# Reading a minibinder's interface with ribosomal protein uL24

The surface this binder covers on uL24, a protein of the bacterial large ribosomal subunit, is made of strands, loops and a short helix, with hydrophobic side chains lying among positively charged ones.

Target sequence: MKIKKGDTIKVIAGKDRGKTGKVLQTLPKLNRVSAVGINVLTKHLKSGKRGQAGQKVEFPSPIQVSNVMLVCPQCGKLTRVSESTGPAGGAKSRSCRKCKASI

Starting binder, 64 residues: EEEFEFPFDLNGMEFKSPEEGAEFFIQVFREWLEENPDMPPEEREVFEVMIEQLEEFLERRRRQ

The binder's opening loop runs past target L24 and K56 to F59. Helix 1 covers target L41, K43, V57 and F59, while helix 2 reaches target Q25, L27, L30, R32 and P62. Every structure and outcome here is a computer prediction, not a measurement.

Each candidate adds mutations to the parent sequence, the best binder so far.

## The opening loop and the helix faces

Q: Would you keep or drop a candidate with D9V, N11A, E43M and Q53M?

A: Either way; predicted binding hardly moves, and the parent sequence stays. Hydrogen bonds to target Q25, T26, K56 and E58 go, as does the salt bridge to target R32. The pose shifts, and new packing may compensate: binder M53 against target Q25 and L27, and binder L10 against target P60.

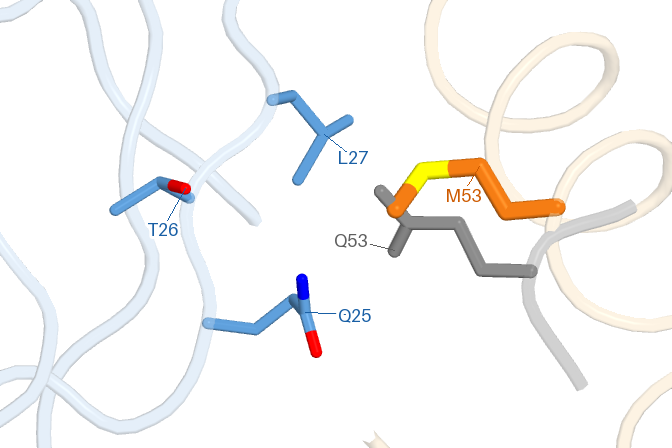
Q53M beside target Q25, T26 and L27, with the old side chain gray, the new one orange and target residues blue. In every panel, a dashed line is a polar contact in that particular model; the discussion ignores those that don't recur across predictions.

Q: Should the combination P7Y, V28M, E35Y and V49S be avoided?

A: Yes, predicted binding drops sharply, and no reliable pose emerges. Losing binder E35's salt bridge to target K43 may hurt, as may offering a small, polar serine to target L27 and L30.

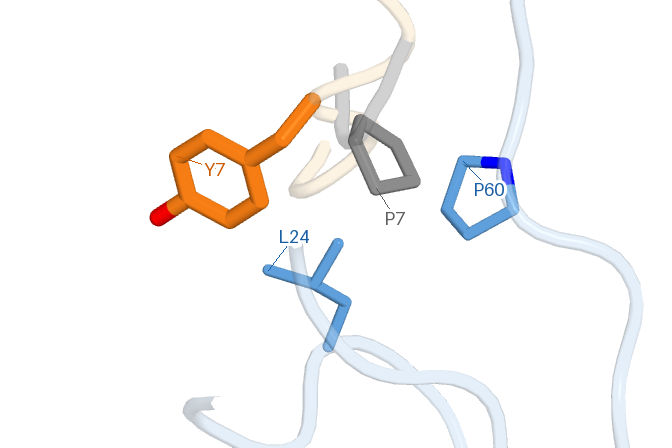
P7Y, laid onto the parent sequence's pose, near target L24 and P60.

Q: Would a candidate with E35W, E45F, V46Y and F47W outcompete the parent sequence?

A: No, it is predicted to lose badly. Its placement is uncertain, but larger rings may crowd target L30, F59 and P62, and tryptophan cannot replace the salt bridge to target K43.

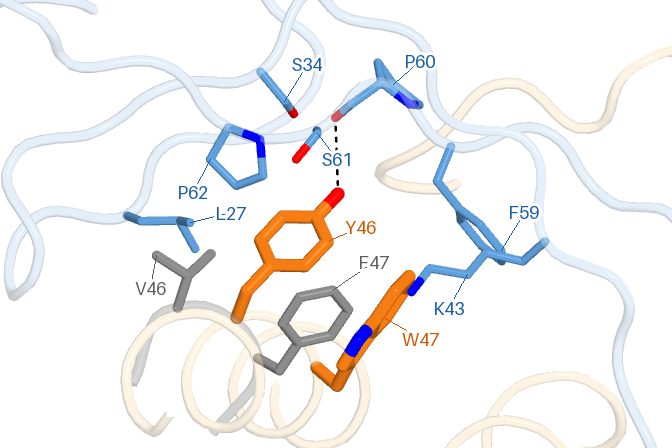
V46Y and F47W near target L27, F59 and P62.

Q: With P7V and M13Y, does the binder hold more tightly or more loosely?

A: Neither; it is expected to bind about as well, so the parent sequence stays. Binder V7 meets target L24 as proline did, while binder Y13 gives up methionine's contact with target V57, which therefore seems dispensable.

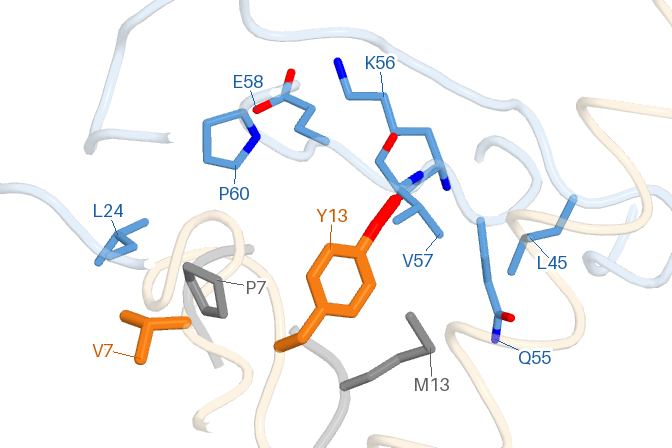
P7V and M13Y with target L24, V57 and their neighbors.

## Helix 2 and the patch around target L30 and R32

Q: Would you keep or drop E43W with E45K?

A: Drop them; modelled binding suffers, and the pose is unsettled. In the parent sequence, binder E43 pairs with target R32 and binder E45 rests against target L30. Removing both acids and adding a lysine plausibly suits this positively charged edge poorly.

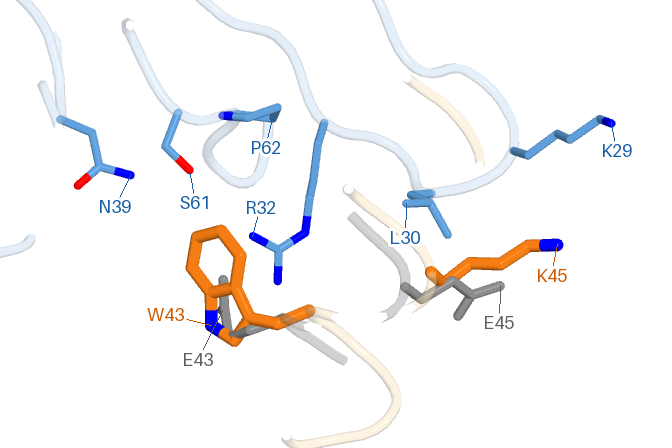
E43W and E45K near target K29, L30 and R32.

Q: Should we avoid combining P7K, F29G, V46M and Q53M?

A: Yes, computed binding falls, leaving no trustworthy pose. One suspect is the glycine, which removes binder F29's ring from target F59 and may loosen helix 1.

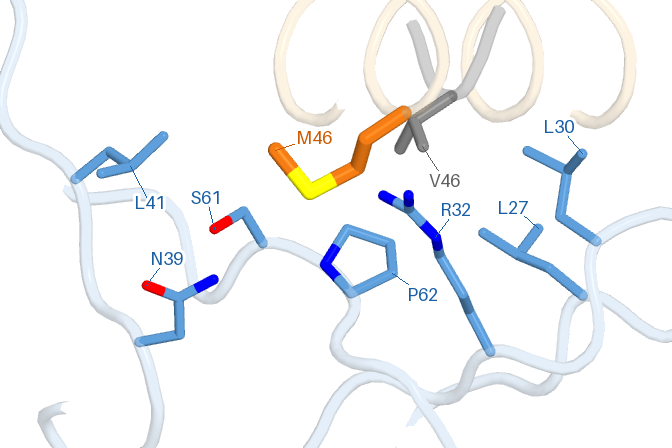
V46M among target L30, R32 and P62.

Q: Would N11E with V46Y beat the parent sequence to the target?

A: No, it is expected to lose by a wide margin, and its pose is unresolved. Binder N11 had hydrogen-bonded to the backbone of target K56, and binder V46 nestled among target L30, R32 and P62. Both V46Y candidates fare very poorly, suggesting tyrosine is too bulky here, though neither isolates it.

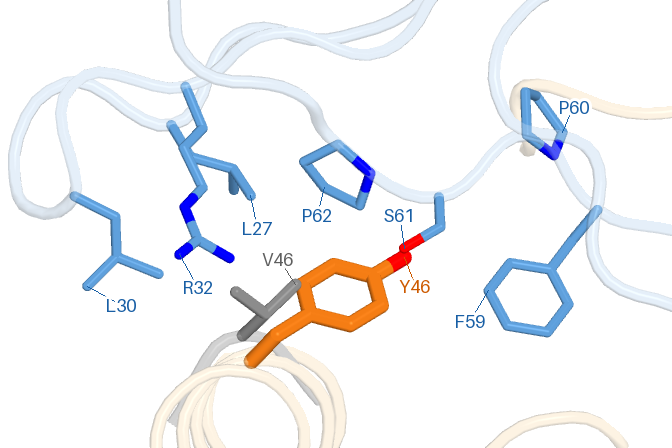
V46Y beside target L30, R32 and P62.

## Helix 1 and the target's strands

Q: Do M13F, F24G, V28L and E43Q tighten or loosen binding?

A: They loosen it in the prediction, with no dependable pose. Glycine strips away the ring covering target L45 and V57, and glutamine lacks the charge that paired with target R32; either could contribute.

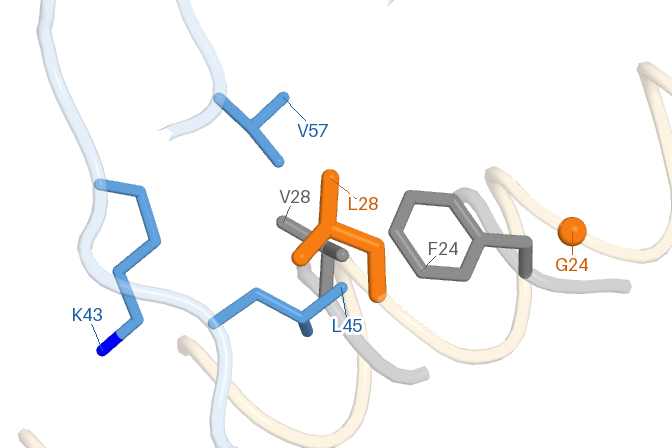
V28L and F24G opposite target K43, L45 and V57.

Q: Keep or drop E31D, E35Q, E43M and F47M?

A: Drop them; predicted binding suffers greatly, and the binder cannot be placed reliably. Binder E31 and E35 both formed salt bridges with target K43, so shortening one and neutralizing the other may undo that pairing.

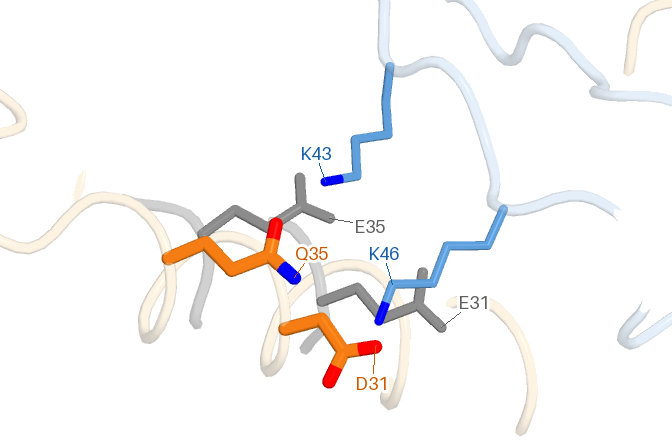
E35Q and E31D near target K43 and K46.

Q: Should the set M13I, F25W, W32Y and Q53M be avoided?

A: No, it boosts predicted binding, and this candidate becomes the parent sequence. Binder W25 spans target V57 and F59, where phenylalanine reached only the valine. Binder Y32 keeps target L41, K43 and F59 but releases T42, while binder I13 and M53 merely graze the target. Binder N11 also gains a hydrogen bond to target E58's backbone. The broader ring at position 25 may help, but the credit belongs to the group.

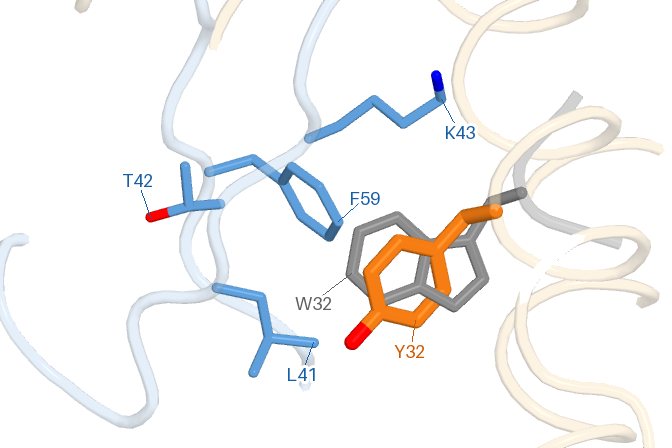
W32Y against target L41, T42, K43 and F59.

## The rim near target P60 and Q25

Q: Would a candidate with E1Q, L10H, A22V and L54R outcompete this parent sequence?

A: Yes, the prediction says it would, and all four mutations carry forward. Binder H10 loses leucine's contact with target P60, binder R54 only brushes target Q25, and binder Q1 and V22 make no lasting contact. These contacts do not explain the gain.

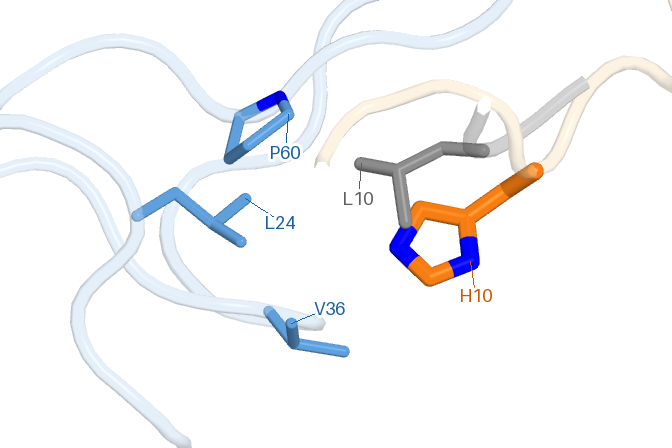
L10H near target L24, V36 and P60.

## Binder position 32 and the strand bearing target K43

Q: With F8Y, N11A, V28I and Y32W, is binding tighter or looser?

A: Looser, as modelled. Binder Y8 gains packing with target L24, F59 and P60, and binder W32 regains target T42. However, binder A11 loses the hydrogen bond to target E58, and binder E35 stops nestling against target K43. Those losses may outweigh the gains.

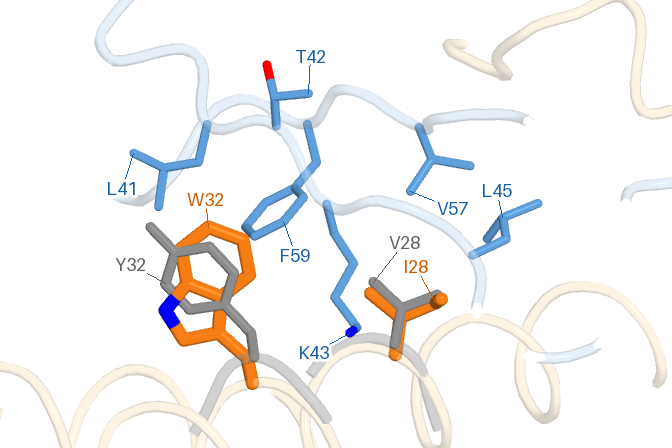
Y32W and V28I with target L41, K43, V57 and F59.

Q: Would you keep or drop F8R, Y32F, E35F and E52K?

A: Drop them; computed binding suffers severely. Binder F32 retains tyrosine's partners, but binder F35, though touching target K43 and K46, cannot form a salt bridge. Binder E52, previously near target K29, also reverses charge. Poorer charge matching is a reasonable inference.

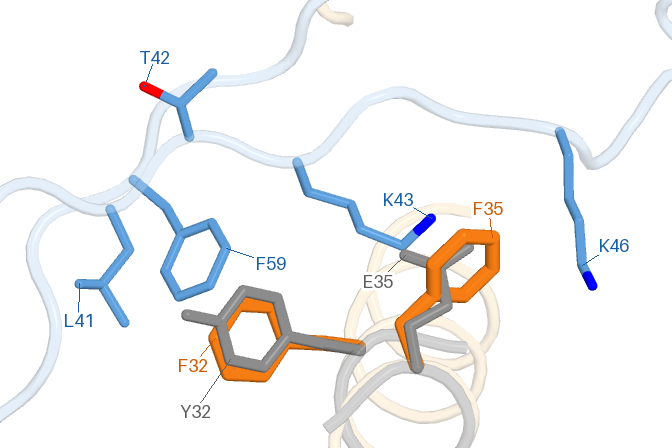
Y32F and E35F beside target L41, K43, K46 and F59.

Q: Should we steer clear of F4H, F8Y, Q27R and Y32R together?

A: Yes, predicted binding drops. The binder's new R32 touches target L41 and hydrogen-bonds to target T42's backbone, but abandons target K43 and F59. An aromatic ring probably suits that spot better than a positive charge beside a lysine.

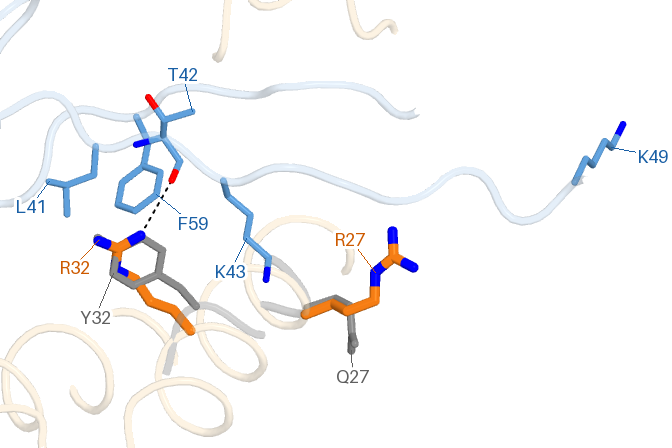
Y32R and Q27R near target L41, T42, K43 and K49.

Q: Would Y32W with E43M outcompete the parent sequence?

A: No, it is expected to lose. Binder M43 forfeits the salt bridge to target R32. Tryptophan reaches target T42, but binder V28, E31 and E35 lose packing, perhaps because the larger ring nudges helix 1. E43M also appeared in an evenly matched candidate, so the missing salt bridge need not be the cause.

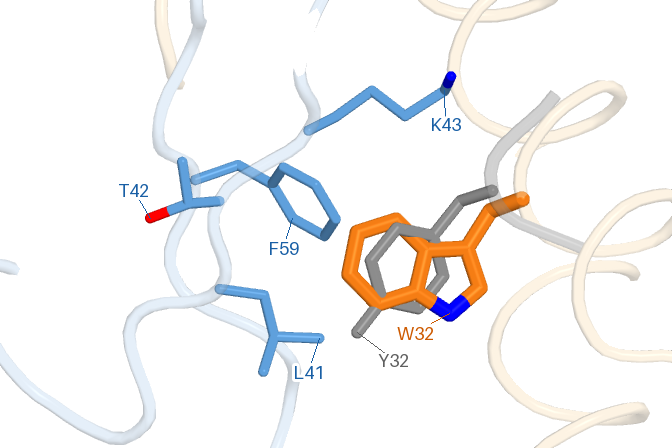
Y32W against target L41, T42, K43 and F59.

## The binder's N-terminus and target K5

Q: Do E3D and F6Y make the binder hold more tightly or more loosely?

A: More tightly, by prediction, and both are kept. Where binder E3 only skimmed target K5, D3 makes a hydrogen bond with it involving the backbone. Position 6 has no consistent contact before or after. Binder P7 leaves target L24, while binder H10 settles against target L24 and F59 and hydrogen-bonds to target E58's backbone, suggesting a helpful rearrangement of the loop.

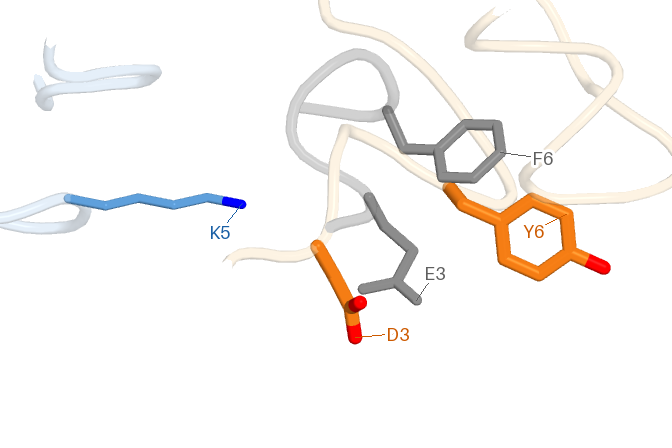
E3D and F6Y with target K5.

## The whole interface

That candidate is the best overall, with a confidently modelled interface and far better predicted binding than the start. It carries E1Q, E3D, F6Y, L10H, M13I, A22V, F25W, W32Y, Q53M and L54R.

Final sequence: QEDFEYPFDHNGIEFKSPEEGVEFWIQVFREYLEENPDMPPEEREVFEVMIEMREEFLERRRRQ

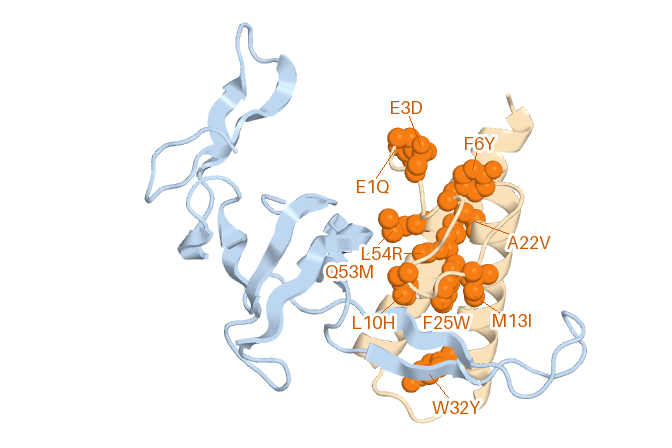
The final complex, with the target pale blue, the binder pale orange and side chains that differ from the start as orange spheres.

Since mutations always come in groups, lessons about single positions are inferences. The predictions favor an aromatic center, with binder F24, W25, F29, Y32 and F47 covering target L41, L45, V57 and F59. Beside it, aliphatic binder V46, V49, M50 and M53 suit target L27, L30 and P62.

Around that center, they favor acids facing the target's bases: binder E31 and E35 at target K43, binder E43 at target R32, binder E20 at target R50 and binder E52 at target K29. In the loop they favor hydrogen bonding, from binder D3 to target K5 and from binder H10 and N11 to target E58's backbone.

The predictions disfavor candidates that put glycine in place of binder F24 or F29, tyrosine at binder position 46 or arginine at binder position 32. Above all, they favor retaining binder E35: every candidate that replaces it is predicted to bind far worse.